The target is 2-C-methyl-D-erythritol 4-phosphate cytidylyltransferase from Endomicrobium trichonymphae.

Target sequence: MKNAAIIAAAGSGKRFGSRVSKQFLNLSGKPVFLWSVEAFASIKSFKQIIVVVPSDMVEFLSLKYKTGFVCATGGNERFDSVKNGLALVGDDIDFIAVHDASRPLISKKDILLVLEKAAKTKVAVAVEKAKDTVKLVSADGYILKTLDRTILRNAQTPQIFKTELLKRAYSRKMSAGTTDDSQLVENLKIKVSAVETKFLNFKITTKQDFELAEKILKS

Starting minibinder: MKKIKVEFPAKAKFSEDADLGVVYEDFDPKTGKKKKKFDQFGLLIELEYDPKTKTLKIKAEAEDESPEEIKKLVKLLLNYFGVDVFQELIN

Structure prediction before any mutation:
């Protein structure tokens, strides 16, 4: 089995007091995105790693990191960026993992859990349980309903797809409101498996998230 | 573990939205010089701007890179920060 990883690192992201996007900041001695690259590279079946980056970072990263991954230029939206990465995936690739560079803590074990499920069902998505009570809230700020959190999950990455299926999903028009890659497959009326992660895999979106990730990596 | 260091003066153009992730900043009110230091991608970069000469003194160090490679990497990274180093000067 030969697999590819597309690491989405082209988002402008929110600055932490700089122009440098969060996926390029140092986290415990290396750029955030490189933690994800190394996690996938640690799995022998991942033969191809593609990092999708802003166009003005392609030459720098290609010179700095001469082997281990290939850079693709990002597009206007996240889905354009993933589409550009998808164009570089080799013809002999069985499964494609799409992963956010801003999730540097992804473990080898959780990647393998998602991959194993995708191998059985064609598509699997890393998820986490809702930890807090979830409320439905009106536009004017009133609580409408308490949702049943036992059947709710937060979508994470990696999201792992049989190659032909992801290529088919990306060959169609993107509907407004699409928020993740697995939703494109849901629109093909194909069942998408959910796999609960066993280890921390949060997305870095705030400075507090970054500080927490630092502490976890130091422990 | 030999680190290679380069230092060169330069002329640079700053974009309006230039904003660097800095580890350290210093401003000398007597000379007006501004110093910024940051560590990105295994490159330790120090910039010192002299408003009197309108020059940027660039110091950089990295492991396992030639001096020529470090200069190229620094210029590309500074361009991403919004700092276009368009002329390297001679000391």
């Amino acid at each position: 089995m030969k697999n590819a990883a597309i690491i989405a690192a082209a988002g402008s992201g929110k600055r932490f007091g700089s122009r440098v996007s969060k996926q390029f900041l140092n986290l415990s001695g290396k750029p955030v995105f490189l933690w994800s690259v190394e996690a996938f590279a640690s799995i022998k079946s991942f033969k191809q790693i593609i990092v999708v980056v802003p166009s003005d970072m392609v030459e720098f990263l290609s010179l700095k990191y001469k082997t281990g991954f290939v850079c693709a230029t990002g597009g206007n939206e996240r889905f354009d960026s993933v589409k550009n990465g998808l164009a570089l995936v080799g013809d002999d690739i069985d499964f494609i993992a799409v992963h956010d560079a801003s999730r540097p803590l992804i473990s080898k074990k959780d990647i393998l859990l998602v991959l194993e499920k995708a191998a059985k069902t064609k598509v699997a998505v890393a998820v986490e349980k809702a930890k807090d009570t979830v409320k439905l809230v009106s536009a004017d700020g009133y609580i409408l309903k308490t949702l049943d959190r036992t059947i709710l999950r937060n979508a994470q990455t990696p999201q792992i797809f049989k190659t032909e299926l992801l290529k088919r999903a990306y060959s169609r028009k993107m509907s407004a409101g699409t928020t993740d890659d697995s939703q494109l497959v849901e629109n093909l009326k194909i069942k998408v498996s959910a796999v609960e992660t066993k280890f921390l895999n949060f997305k870095i979106t705030t400075k507090q998230d970054f500080e927490l990730a630092e502490k976890i990596l130091k422990s | 573990m030999k680190k290679i260091k380069v230092e060169f003066p330069a002329k640079a153009k700053f974009s309006e939205d230039a904003d660097l992730g800095v580890v350290y900043e210093d401003f000398d009110p007597k000379t007006g010089k501004k110093k910024k230091k940051f560590d990105q991608f295994g490159l330790l970069i120090e910039l010192e701007y002299d408003p009197k000469t309108k020059t940027l003194k660039i110091k950089a160090e990295a492991e396992d890179e030639s001096p020529e490679e470090i200069k190229k990497l620094v210029k590309l990274l500074l361009n991403y920060f919004g700092v276009d180093v368009f002329q390297e000067l001679i000391n």

Every structure and outcome here was computed by a prediction model, not measured in a laboratory.

The first mutant, carrying D17T, L20A, Y80F and F81L, was predicted to bind far worse than the starting design. Tyr80, on the binder's first helix, had hydrogen-bonded to target Arg19 and Ser21 and rested against Phe24, Asp56 and Met57. Phenylalanine, lacking the hydroxyl, kept only the last two contacts, and Leu81 merely grazed target Val20.

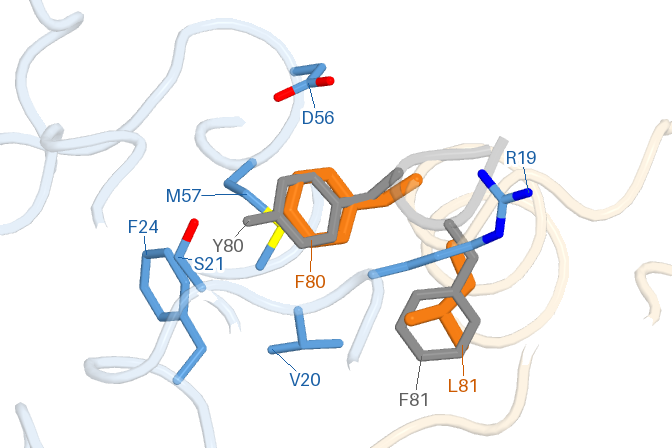
Y80F and F81L near target Arg19, Val20, Ser21 and Phe24, with old side chains gray, new ones orange and target residues blue. The close-ups each come from a single predicted structure, whose polar contacts are dashed; only those that persist from model to model count as bonds in the text.

For this binder, D39N, F41S, K72R and L76H were predicted to hinder binding severely, and no reliable complex emerged. The binder's loop residue Phe41 had nestled among target Phe24, Pro31, Met57, Phe60, Leu61 and Tyr65. A small, polar serine probably could not fill that hydrophobic pocket.

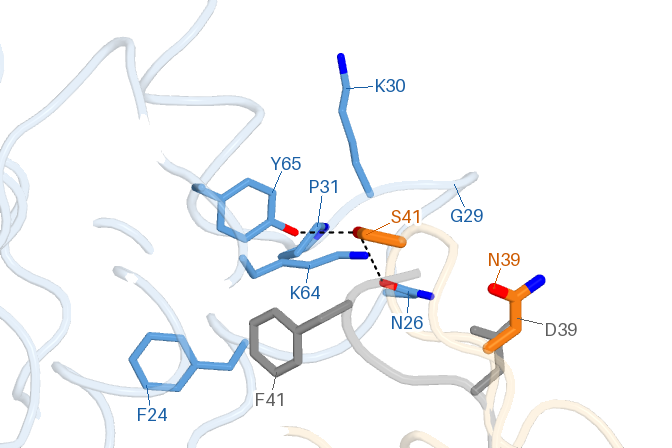
F41S and D39N near target Phe24, Asn26, Pro31 and Tyr65.

With K30E, K33E, D39E and Q40V, predicted recognition of the target deteriorated. Binder strand residue 39 lost its backbone hydrogen bond to target Asn26, and position 40 lost its light contacts nearby. Positions 30 and 33 made no lasting contact before or after.

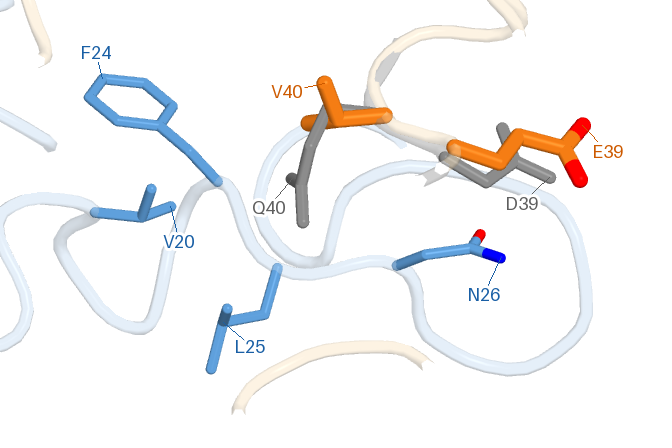
Q40V and D39E near target Phe24, Leu25 and Asn26.

Introduced together, Q40T, F41I, L77W and F81Q were a major setback for predicted binding, leaving the binder's placement uncertain. Isoleucine removed the pocket-filling ring at position 41, while tryptophan may have been too bulky where binder Leu77 had met target Phe60.

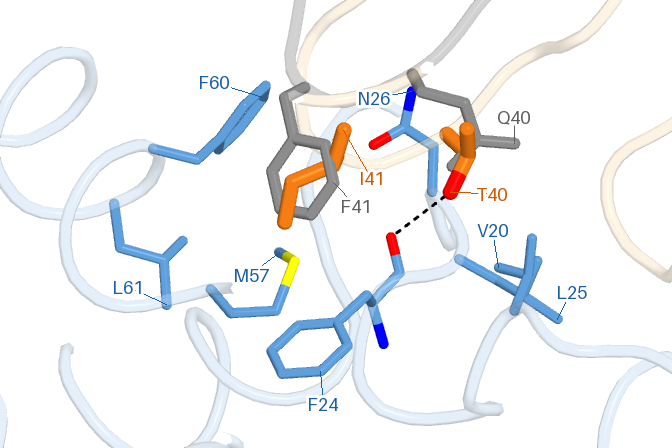
F41I and Q40T near target Phe24, Met57 and Phe60.

Once V23I, E65H and F81M were made, the target was predicted to be held more tightly. Binder Ile23 reached target Arg19, and flexible Met81 added contact and a backbone hydrogen bond with that arginine while staying against Val20. The binder's loop residue 65 traded salt bridges with target Lys64 and Lys66 for packing on Lys64 and a hydrogen bond to its backbone. Binder Glu69 also gained contact with target Leu63. No change could be credited alone, and all three were carried forward.

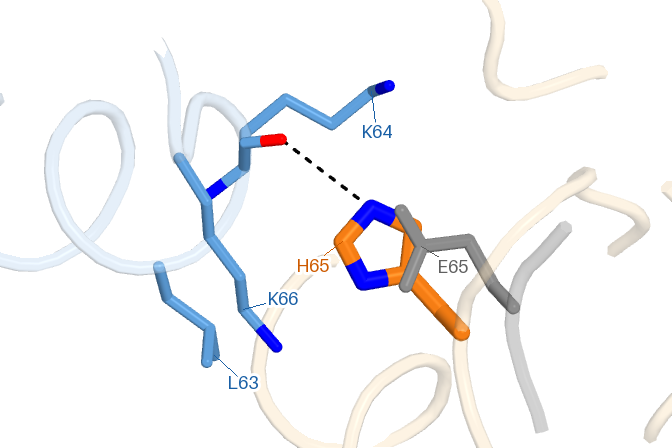
E65H near target Leu63, Lys64 and Lys66.

The mutant bearing Q40L, F41E, E69I and L73F greatly underperformed the best design so far in the prediction, with no dependable pose. Burying glutamate in Phe41's pocket was probably costly, and isoleucine could not replace binder Glu69's salt bridge to target Lys66.

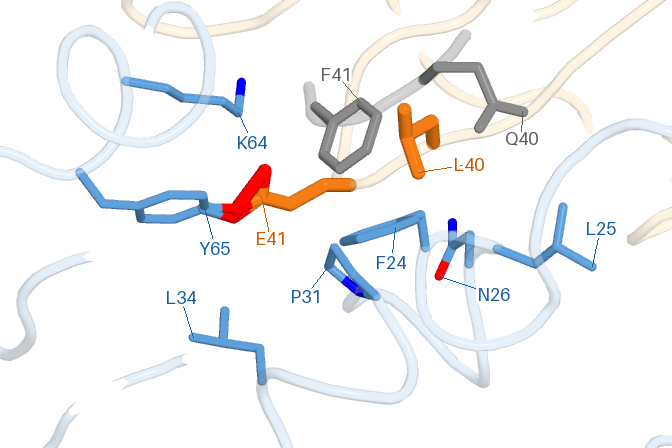
F41E and Q40L near target Phe24, Pro31 and Tyr65.

Against the same design, L43D, H65Y, Y80N and M81W gave far worse predicted binding and no credible complex. Aspartate put a charge where binder Leu43 had touched target Phe60, and asparagine likely could not cover the surface that Tyr80 had.

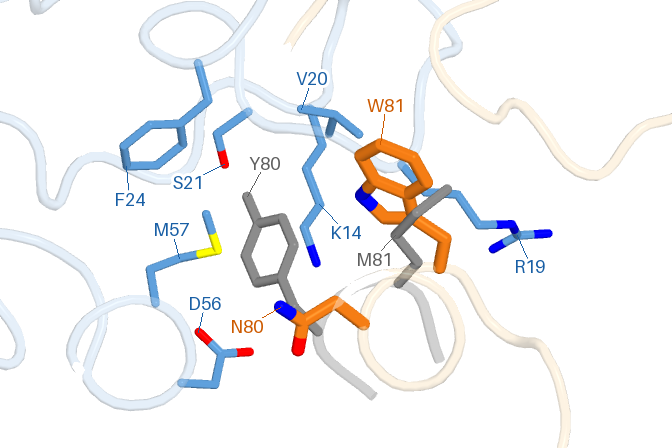
Y80N and M81W near target Arg19, Ser21, Phe24 and Met57.

Together, F41I, H65N and M81W were predicted to hinder binding. Binder Ile41 packed against only Phe24 and Phe60 of the target's pocket, suggesting that hydrophobicity was insufficient without the ring's shape. Binder Tyr80 also lost its contact with target Val20 and its bond to the Ser21 backbone. New hydrogen bonds from Asn65 and Trp81 apparently did not compensate.

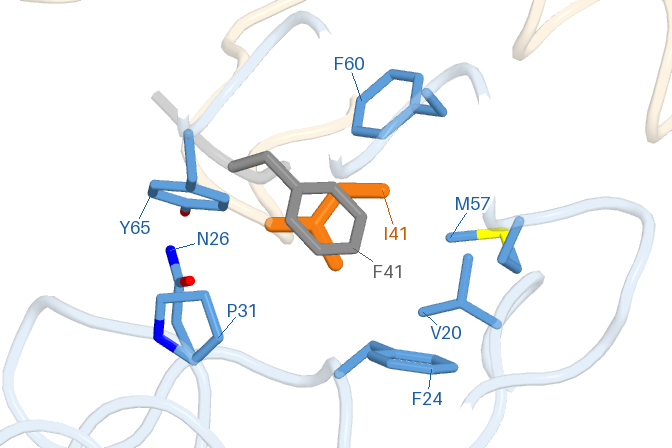
F41I near target Phe24, Pro31, Phe60 and Tyr65.

With A18Q, L77M and Y80W, predicted recognition deteriorated sharply. Binder Met77 still met target Phe60, but Trp80 bonded to the backbone of target Asp56 and lost tyrosine's contacts with Val20, Ser21 and Phe24. Binder Leu43 and Met81 lost contacts too, so the larger ring may have unsettled the wider fit.

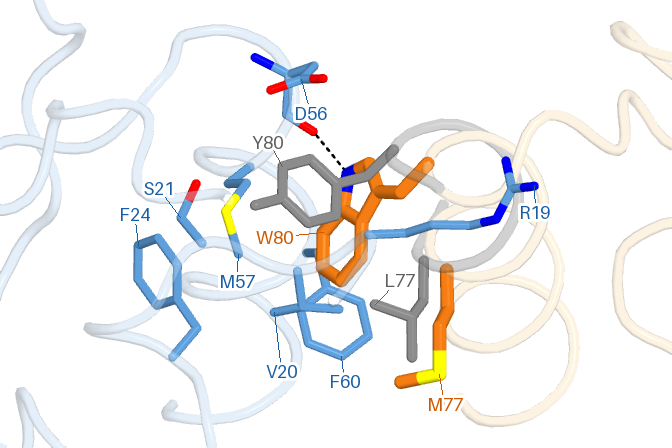
Y80W and L77M near target Ser21, Phe24, Asp56 and Phe60.

Introducing L73E, L76W and L77W was a large predicted setback, and the model found no convincing pose. All three binder leucines had lain against target Phe60. One charge and two bulky rings probably spoiled that close hydrophobic fit.

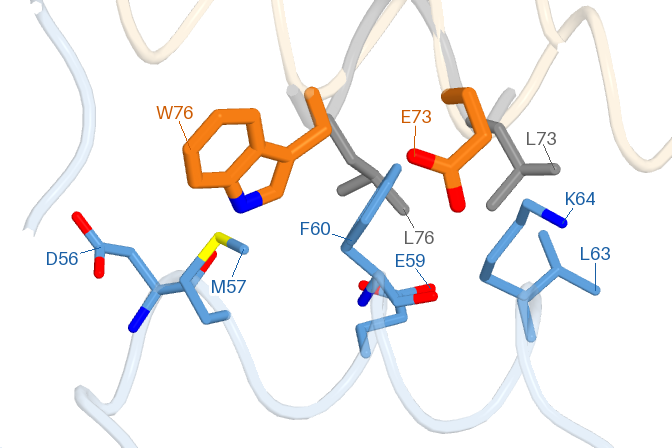
L76W and L73E, laid onto the earlier design's pose, near target Glu59, Phe60 and Leu63.

When S15K, D17M, K34L and F38I were made, the predicted hold on the target tightened. None of these loop and strand positions steadily touched the target, so direct contacts did not explain the result. Elsewhere, binder Leu20 gained packing on target Val20 and Leu25, and Gln40 a hydrogen bond to Asn26, while some contacts with target Arg19 and Ser21 disappeared. The changes may have repositioned the binder's loop and strand. All four were kept in the new best design so far.

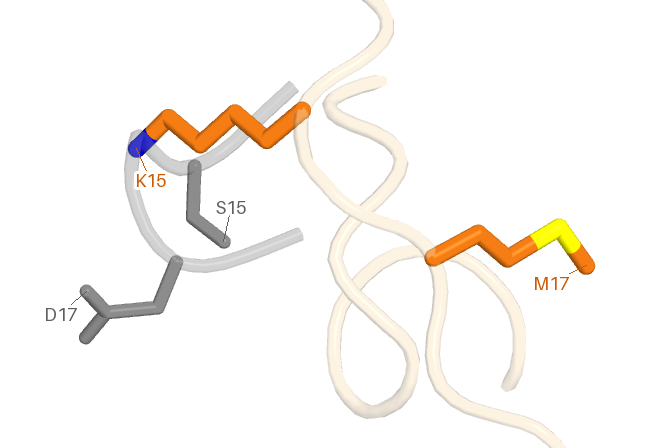
D17M and S15K, with the old binder laid onto the new pose and no target residue close enough to draw.

The mutant bearing L20S, L34K, I38E and Q40I underperformed that design in the prediction, and its pose shifted. Binder Glu38 gained a salt bridge to target Arg19, but Lys36 came close to that like charge. Ser20 gave up leucine's packing on target Val20, Phe24 and Leu25, and Ile40 lost glutamine's hydrogen bonds to Phe24 and Asn26.

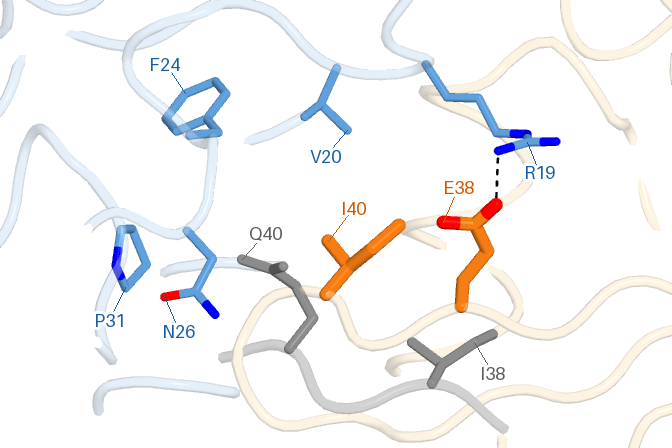
Q40I and I38E near target Arg19, Val20, Phe24 and Asn26.

Compared with the best design so far, Q40N, E69Q, Y80F and G82L gave far worse predicted binding. Three polar links to the target vanished: binder position 40's hydrogen bond to Asn26, position 69's salt bridge to Lys66 and position 80's hydrogen bond to the Ser21 backbone. Phe80 kept most of its packing, again hinting that the hydroxyl mattered.

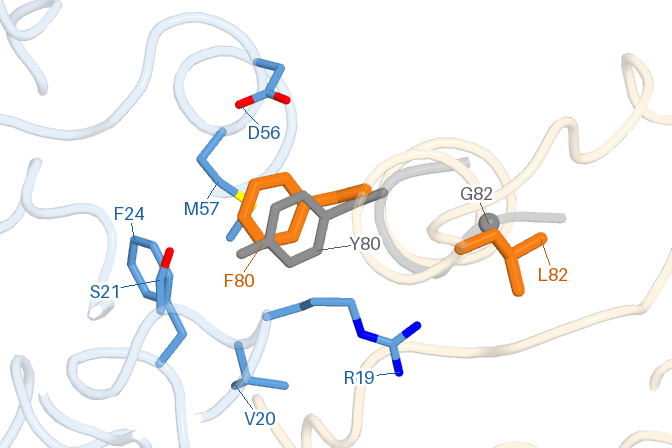
Y80F and G82L near target Val20, Ser21, Phe24 and Met57.

For this binder, E69N, L73Y, L77F and Y80Q were predicted to hinder binding greatly, with no trustworthy pose. Aromatic rings at positions 73 and 77 may have crowded target Phe60, while glutamine offered polarity without Tyr80's broad packing surface.

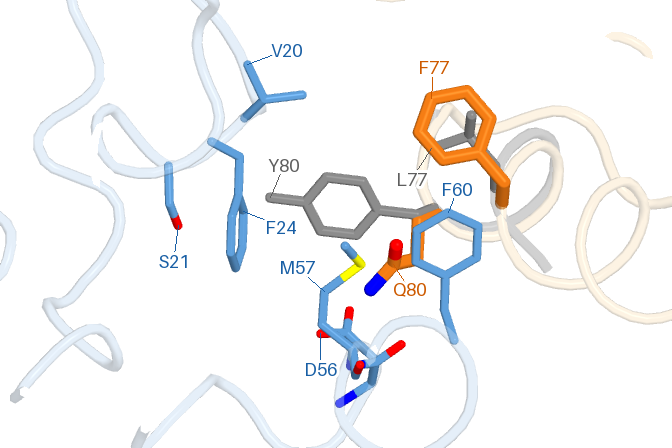
Y80Q and L77F, laid onto the earlier design's pose, near target Ser21, Phe24 and Phe60.

With F41L, K72A, L73M and L76Y, predicted recognition fell steeply, and the binder could not be placed reliably. Leucine probably underfilled Phe41's pocket, and alanine removed binder Lys72's salt bridge to target Glu59.

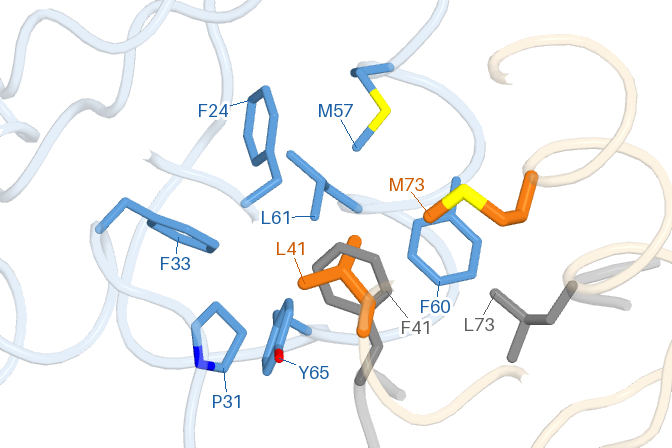
F41L and L73M near target Phe24, Met57, Phe60 and Leu61.

Introduced together, E16W, K72R, L73A and Y80R were a severe predicted setback, again without a settled pose. Alanine was likely too short to replace binder Leu73 against target Phe60, Leu63 and Lys64, and arginine brought a charge to Tyr80's partly hydrophobic site.

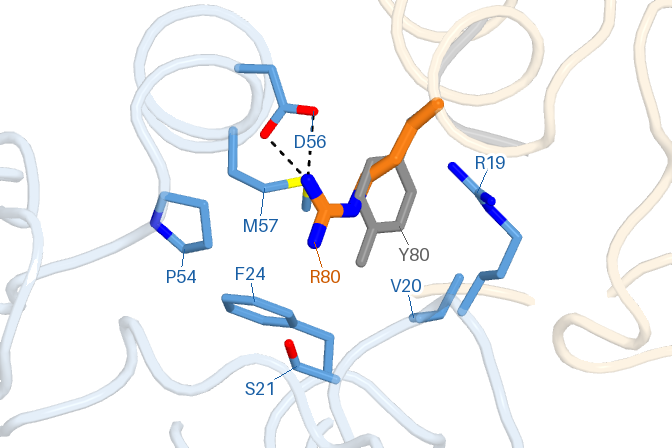
Y80R near target Ser21, Phe24, Asp56 and Met57.

After F14L, Q40E and K54G, the target was predicted to be held more weakly. Binder Glu40 bonded to the backbone of target Asn26 but no longer to Phe24, plausibly because a carboxylate cannot donate a hydrogen bond as glutamine's amide can. Positions 14 and 54 made no lasting target contact, though they could have affected the fold.

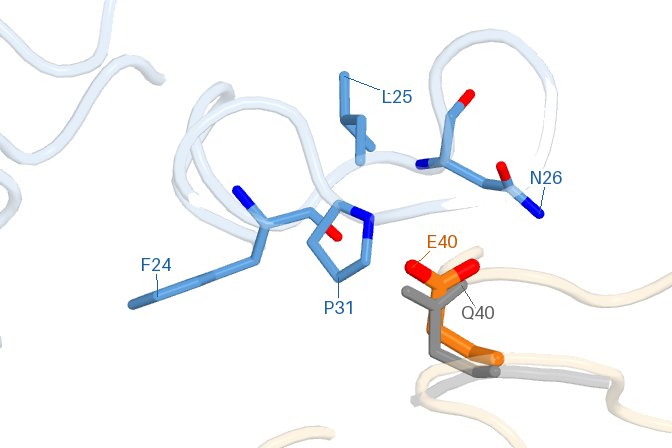
Q40E near target Phe24, Leu25 and Asn26.

The mutant bearing E16Y, Q40N, L43F and E69Q was predicted to underperform the best design so far. Binder Phe43 kept target Phe60 and added Lys64, but the shorter Asn40 again missed the hydrogen bond to target Asn26, and neutral Gln69 only brushed Lys66. Binder Leu20 and Tyr80 also lost contact with target Val20.

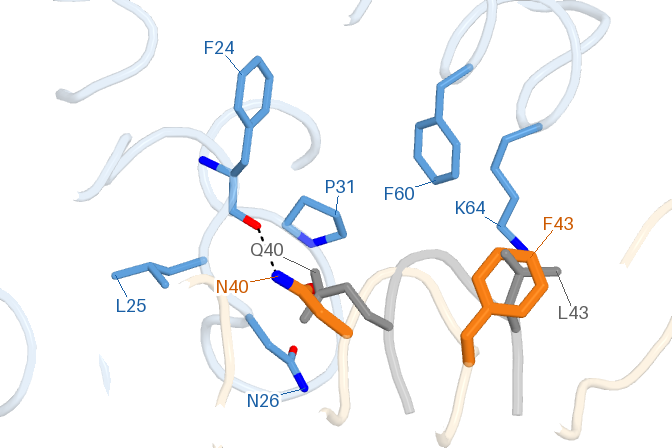
Q40N and L43F near target Phe24, Asn26, Phe60 and Lys64.

The best design overall combined V23I, E65H and F81M with S15K, D17M, K34L and F38I. It had a confidently modelled interface and was predicted to bind far better than the start.

Final sequence: MKKIKVEFPAKAKFKEMADLGVIYEDFDPKTGKLKKKIDQFGLLIELEYDPKTKTLKIKAEAEDHSPEEIKKLVKLLLNYMGVDVFQELIN

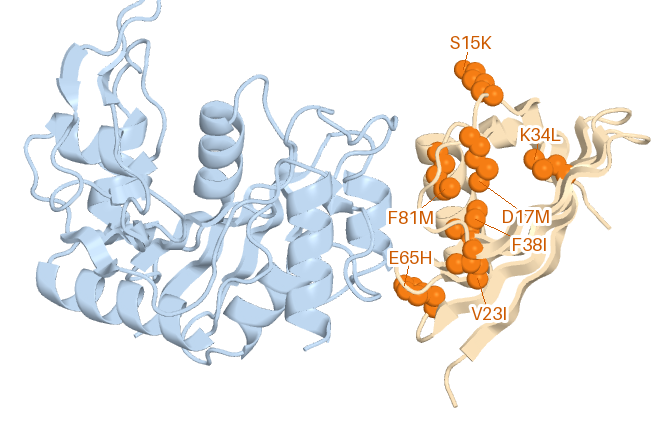
The final complex, with the target pale blue, the binder pale orange and side chains that differ from the start as orange spheres.

Because changes always came in groups, the preferences at each position are inferences. The predictions favored two aromatic anchors on the binder: Phe41 in the pocket formed by target Phe24, Pro31, Met57, Phe60, Leu61 and Tyr65, and Tyr80 against target Val20, Phe24, Asp56 and Met57, hydrogen-bonded to Ser21. They also favored binder leucines at 43, 73, 76 and 77 around target Phe60, and at 20 against target Val20, Phe24 and Leu25.

At the edges, the favored design used binder Asp39 and Gln40 to hydrogen-bond with target Asn26, with Gln40 also reaching the Phe24 backbone. Binder His65 met target Lys64, while binder Glu69 and Lys72 paired with target Lys66 and Glu59. The predictions argued against replacing either anchor, even with a similar residue, putting charges or bulky rings among the helix leucines, or giving up Gln40's amide or Glu69's charge.